# Nanobody substitutions at the surface of an SHSP domain

The target is a small heat shock protein (SHSP) domain-containing protein from the PVC group of bacteria, and the sequence used may cover only one domain. The site consists of strand and loop residues that offer hydrophobic side chains, backbone hydrogen-bonding groups and a few charges.

Target sequence: MSEEKFLVPVAVLSEKPDAYELKVELPGIGKDEAELHVEGKTLTLKTHSKYQNPAGFRPVATEFERANYAMSADLPELADLTTLSAKLANGILTVEVKKRPETQAKKIDIQ

Starting nanobody (VHH): QVQLQESGGGLVQAGGSLRLSCAASGSTISTYDMGWYRQAPGKEREFVATISSSGFTLYADSVKGRFTISRDNAKNTVYLQMNSLKPEDTAVYYCAVTVGLRTTLTGPDAYWGQGTQVTVSS

This is the structural model for those sequences.
Amino acid sequence: MSEEKFLVPVAVLSEKPDAYELKVELPGIGKDEAELHVEGKTLTLKTHSKYQNPAGFRPVATEFERANYAMSADLPELADLTTLSAKLANGILTVEVKKRPETQAKKIDIQ
Amino acid sequence: QVQLQESGGGLVQAGGSLRLSCAASGSTISTYDMGWYRQAPGKEREFVATISSSGFTLYADSVKGRFTISRDNAKNTVYLQMNSLKPEDTAVYYCAVTVGLRTTLTGPDAYWGQGTQVTVSS
């Protein structure tokens, strides 16, 4: 059993008024090759690509390692974990989670 | 313009702990996304951890479970608690303001401090 090398993927968080959106670039990774887990407030991503060199080819001048990715995110306390969703398309994993209603801005009427 | 000053580095034996601090001045950091990056001699600067203004955190897999990023907006300071240190963690650690919460710095336009040396002996 050999350990796969894990790269930190390019990831960008966007905050919407009622949600958080995390976009993670996973080039060359199909959805069957990505595992996304949540425990408590921790979101963990790992990939397990099974790419292999075509028969008869040898690396010439570079290190050839399969690119797998790993990262972790801790969600803010008020993220509503029951609303977590994820979609992998075109090499981009998009994770969305909504905010609980108590975190949203409210107008306070002056009496 | 914000000024960043890292501190808390030093020499520590493997298995030990350090807490790095990044004190900001010139502007409040409460609305900024902040991160820690590190650079070992002869290597490129690499991502360690980042924290958004809303409390979202991202970690490199190599430090998850050992390092904790946090912020104290009242003190205008970001911290990196480093536990279970390994010789591979030896590097200069930089605090940075990031453009959005992201795992990479954008080019030389990213803003960061002078760095603090962490040396982990075996």

Numbering runs sequentially along each chain and follows no antibody scheme. All structures and effects on binding are computed predictions, presumably reasonable estimates but not measurements.

In the starting model, the binder's CDR2 pairs its backbone with target S72 and D74, while CDR3 pairs with target A11 and L13. Binder framework residues also take part: F47 rests against target V8, D61 against target A70, and K64 touches target S72 and forms a salt bridge with target D74. Each candidate is compared with the parent sequence, meaning the best design so far.

## 1. F56S

F56S ranks far worse than the parent sequence. In CDR2, F56 lies against a hydrophobic patch of target L13, Y20, A73, L75 and P76. The serine candidate has no reliable predicted pose, probably because a small polar side chain cannot cover this patch.

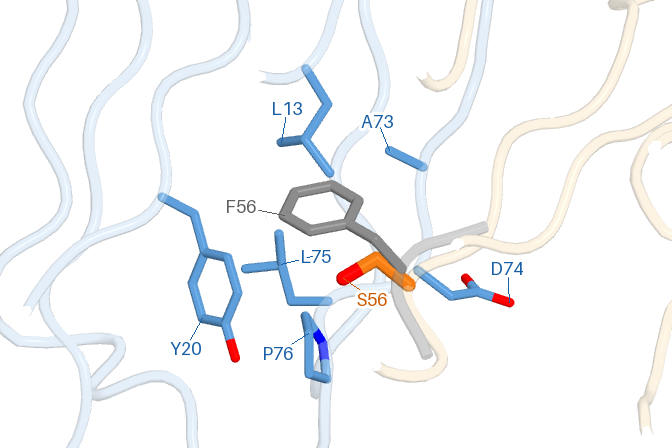
F56S overlaid on the parent pose near target L13, Y20 and P76, with the old side chain gray, the new one orange and target residues blue. Only one of the repeated predictions is pictured each time, with dashes for its possible hydrogen bonds; some don't hold up in repeat predictions, and the text doesn't count them.

## 2. L58D

With L58D, the design ranks far worse. The original CDR2 leucine contacts target M71 and A73, whereas the aspartate candidate cannot be placed with confidence. Stripping water from a carboxylate to set it against nonpolar residues is likely to be costly.

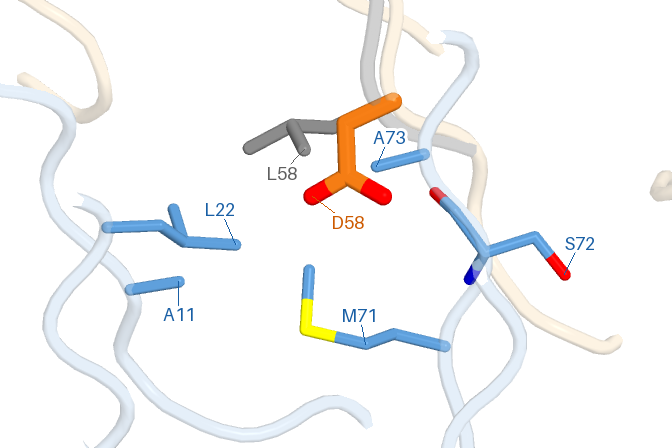
L58D superimposed on the parent pose, with target L22, M71 and A73.

## 3. T103V

The CDR3 substitution T103V ranks far worse. T103 touches target V8, pairs its main chain with target A11, and hydrogen bonds through its hydroxyl to the backbone of target P9 and A11. Valine has nearly the same shape yet yields no dependable pose, which points to the hydroxyl as the important feature.

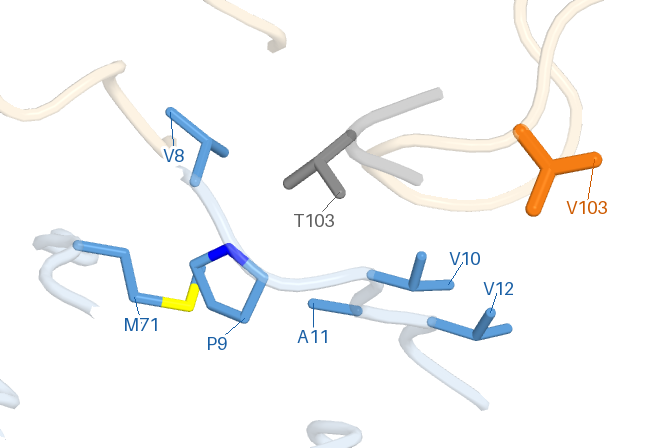
T103V laid onto the parent pose beside target V8, P9 and A11.

## 4. Y59D

Y59D ranks worse than the parent sequence. Y59 in CDR2 makes a main-chain hydrogen bond with target S72, and its replacement leaves the pose uncertain. Aspartate could in principle make the same bond, so this contact alone does not explain the decline.

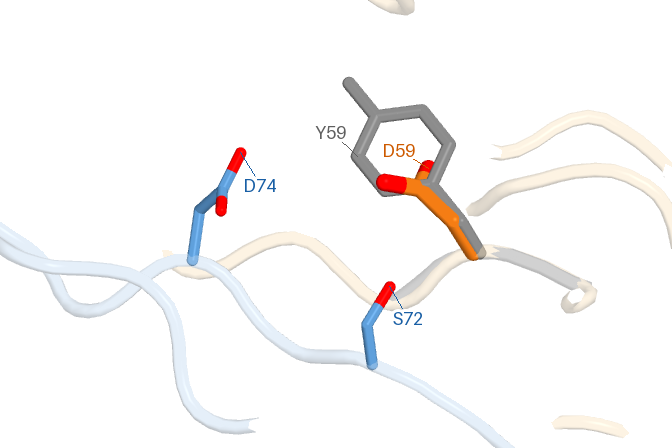
Y59D with target S72 and D74.

## 5. Y59P

Proline at the same position, Y59P, ranks far worse. No trustworthy complex replaces the one paired with target S72. Proline lacks an amide hydrogen and restricts the backbone, either of which could disrupt strand pairing.

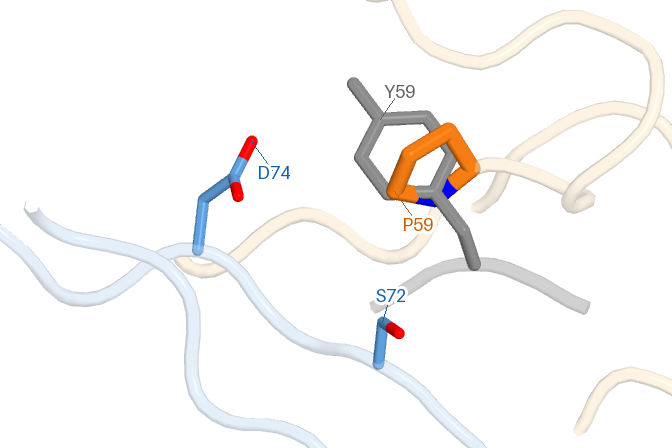
Y59P beside target S72 and D74.

## 6. L58A

The L58A candidate ranks far worse. Alanine probably falls short of target M71 and A73, which leucine reaches, and the binder's placement becomes unreliable. Since no charge is introduced, losing nonpolar bulk appears harmful in itself.

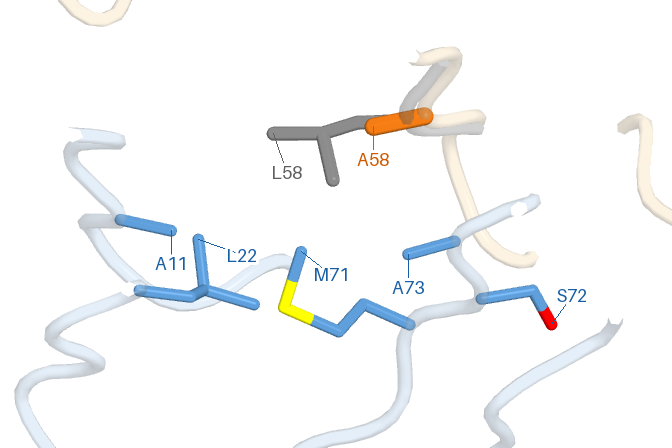
L58A overlaid on the parent pose near target L22, M71 and A73.

## 7. T103H

T103H ranks far worse as well. Histidine can form hydrogen bonds, but its ring is unlikely to reproduce threonine's close approach to the backbone of target P9 and A11. The resulting pose is uncertain.

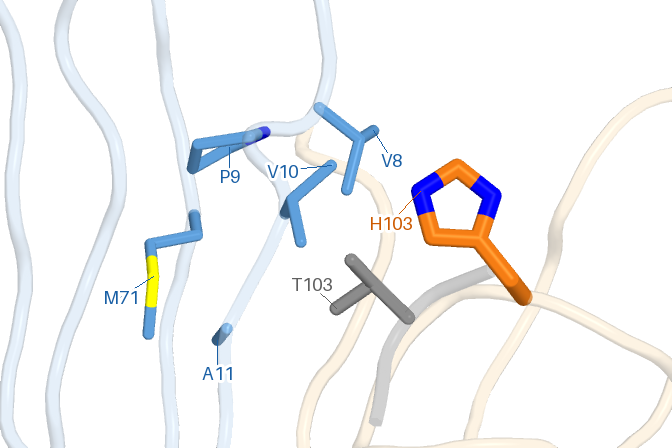
T103H with target V8, P9, V10 and A11.

## 8. L58E

Introducing L58E gives a candidate that ranks far worse. Glutamate is longer than aspartate, but it too offers a charge where leucine meets target M71 and A73, and no reliable pose emerges. Extra reach apparently cannot replace hydrophobic character.

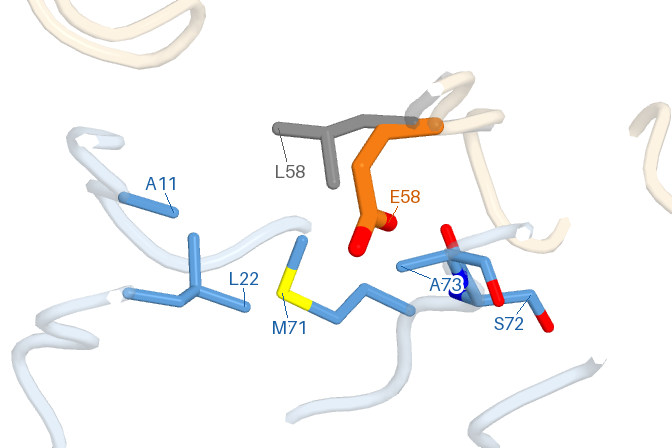
L58E laid onto the parent pose beside target L22, M71 and A73.

## 9. F56K

F56K ranks far worse than the parent sequence. Lysine would bring a positive charge to the patch around target L13, Y20 and L75 that phenylalanine covers. That mismatch may explain why the complex is no longer confidently predicted.

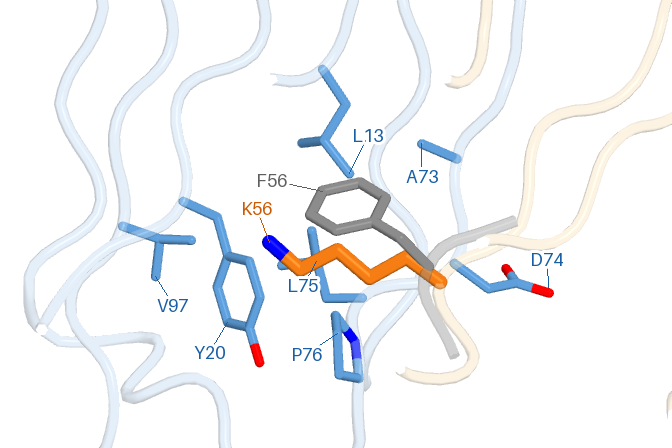
F56K superimposed on the parent pose, with target L13, Y20, L75 and V97.

## 10. T103L

With T103L, the design again ranks far worse. Leucine might suit target V8, but it has no hydroxyl for the backbone of target P9 and A11, and its placement is unresolved. As with valine, a nonpolar side chain seems insufficient.

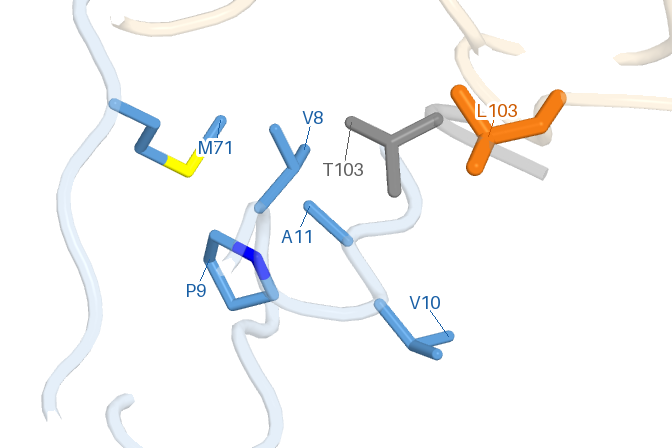
T103L overlaid on the parent pose near target V8, P9 and A11.

## 11. F56M

F56M ranks about the same as the parent sequence and is not adopted. Methionine keeps the contacts with target L13, Y20 and P76 but loses those with A73 and L75. Meanwhile, binder T57 gains a hydrogen bond to target D74, and binder L58 reaches target L13. A sizeable hydrophobic side chain appears adequate here even without an aromatic ring.

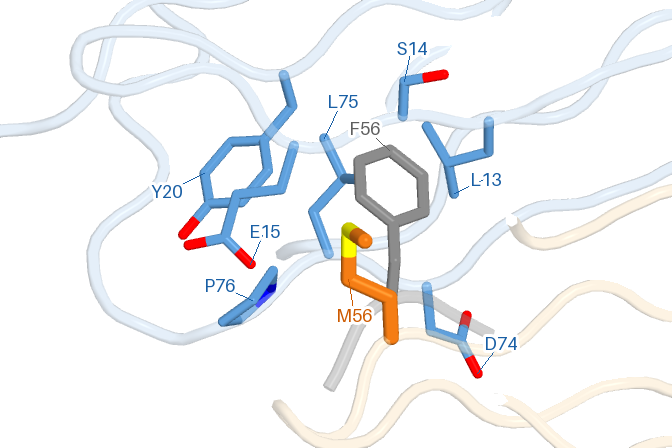
F56M among target L13, Y20, L75 and P76.

## 12. F56R

The F56R candidate ranks far worse. Phenylalanine's packing around target L13 and Y20 gives way to an uncertain pose. Together with the lysine and methionine results, this suggests that bulk serves this patch only when it is nonpolar.

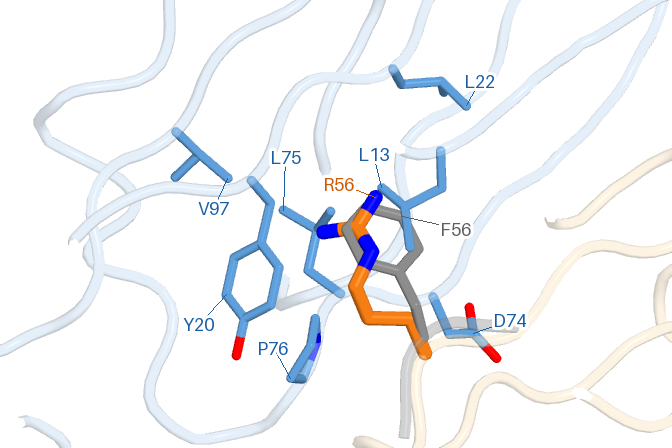
F56R laid onto the parent pose beside target L13, Y20, L22 and L75.

## 13. T103D

T103D ranks far worse, so the starting design remains the parent sequence. The candidate has no dependable pose. Aspartate is polar, but its carboxylate cannot donate a hydrogen bond as threonine's hydroxyl can, which plausibly matters at the backbone of target P9 and A11.

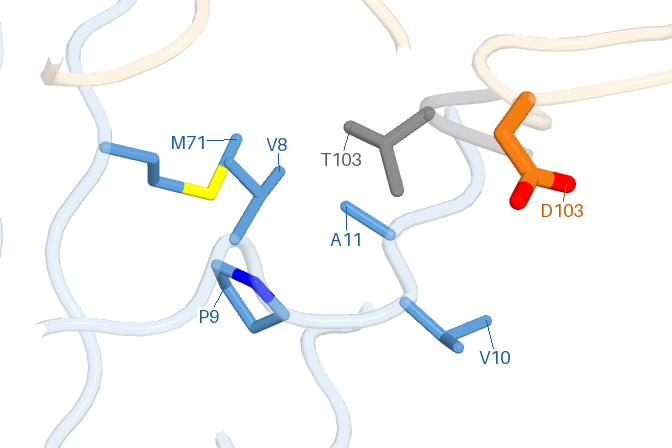
T103D superimposed on the parent pose, with target V8, P9 and A11.

## 14. T57R

T57R ranks far better and is carried forward. In CDR2, arginine retains threonine's main-chain hydrogen bond with target D74 and adds packing against that residue, while binder F56 loses contact with target A73. The added packing may account for the gain. Opposite charges could also contribute, although R57 forms no salt bridge in the model.

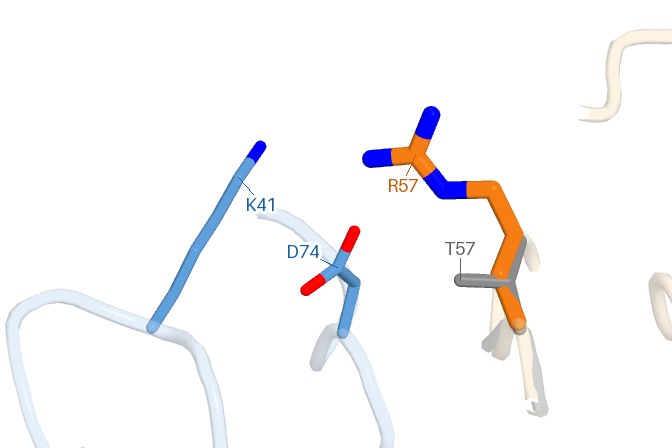
T57R with target K41 and D74.

## 15. G55L

Added to T57R, G55L ranks better and joins the parent sequence. Both glycine and leucine at this CDR2 position only graze target D74 and P76, so the contacts do not explain the improvement. Reduced loop flexibility is one possibility.

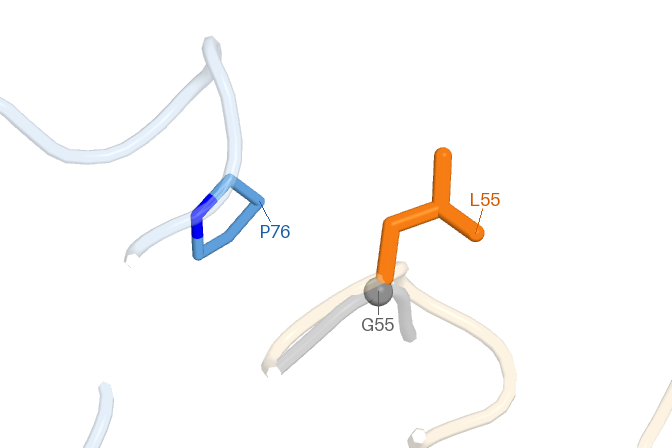
G55L near target P76.

## 16. R57Y

R57Y ranks far worse than the parent sequence, which keeps G55L+T57R. Like arginine, tyrosine lies against target D74 and bonds to its backbone. Binder K64 even regains the salt bridge to target D74 seen in the starting design. These contacts leave the large decline unexplained.

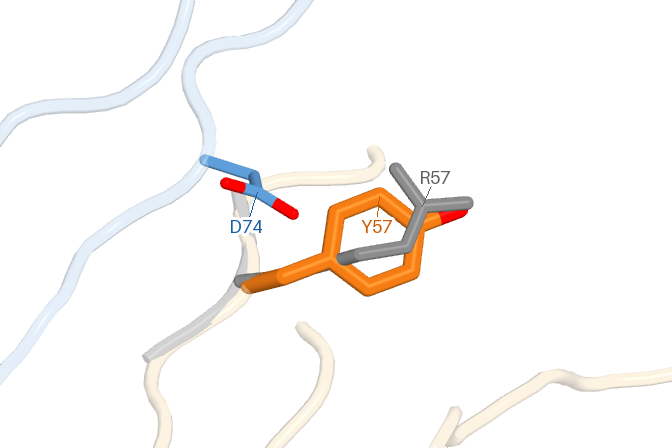
R57Y beside target D74.

## 17. S54T

The ranking is essentially unchanged by S54T, and serine stays. Both CDR2 residues hydrogen bond to target E15, and threonine also packs against it. The shared hydroxyl probably preserves the interaction, with no evident benefit from the extra methyl group.

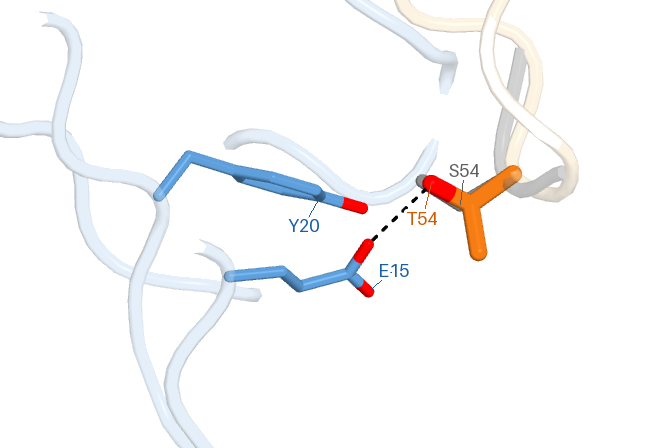
S54T with target E15 and Y20.

## 18. R57I

R57I ranks better and enters the parent sequence. Isoleucine keeps arginine's backbone bond and packing with target D74, and the salt bridge from binder K64 to that residue returns. A positive charge at position 57 is thus unnecessary. Isoleucine's compact, strand-favoring side chain may fit well, but tyrosine makes the same contacts and also restores the bridge, so contacts alone do not distinguish them.

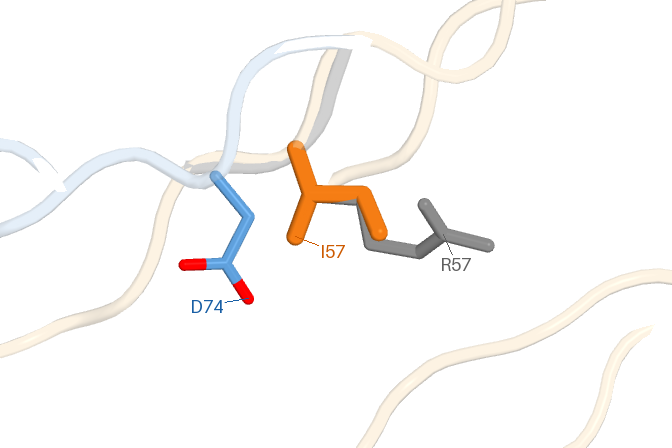
R57I beside target D74.

## The resulting design

The best design overall is G55L+T57I relative to the start, with position 57 reached by way of arginine. It ranks far better than the starting nanobody, and its interface is predicted with confidence.

Final sequence: QVQLQESGGGLVQAGGSLRLSCAASGSTISTYDMGWYRQAPGKEREFVATISSSLFILYADSVKGRFTISRDNAKNTVYLQMNSLKPEDTAVYYCAVTVGLRTTLTGPDAYWGQGTQVTVSS

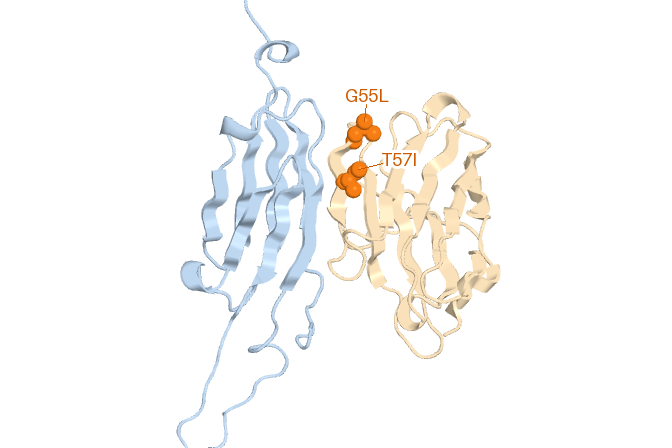
The whole final complex, with the target pale blue, the binder pale orange and the side chains changed by G55L+T57I as orange spheres.

## What the predictions favor

The modelled interface rests on backbone pairing in two places: binder I57 and Y59 with target D74 and S72, and binder L101 and T103 with target L13 and A11. Hydrophobic side chains complete it, with binder F56 covering target L13, Y20, L75 and P76, and binder L58 meeting target L22, M71 and A73.

For predicted binding, position 56 needs a large nonpolar residue, either phenylalanine or methionine. Leucine is favored at 58, tyrosine at 59, and threonine at 103, where a precisely placed hydroxyl seems to matter. At 57, isoleucine ranks best and arginine next, both packing against target D74. Leucine is preferred to glycine at 55, while either serine or threonine at 54 supplies the hydrogen bond to target E15.

The predictions disfavor small or charged residues at 56 and 58, proline or aspartate at 59, tyrosine at 57, and every replacement tried at 103, including the similarly shaped valine.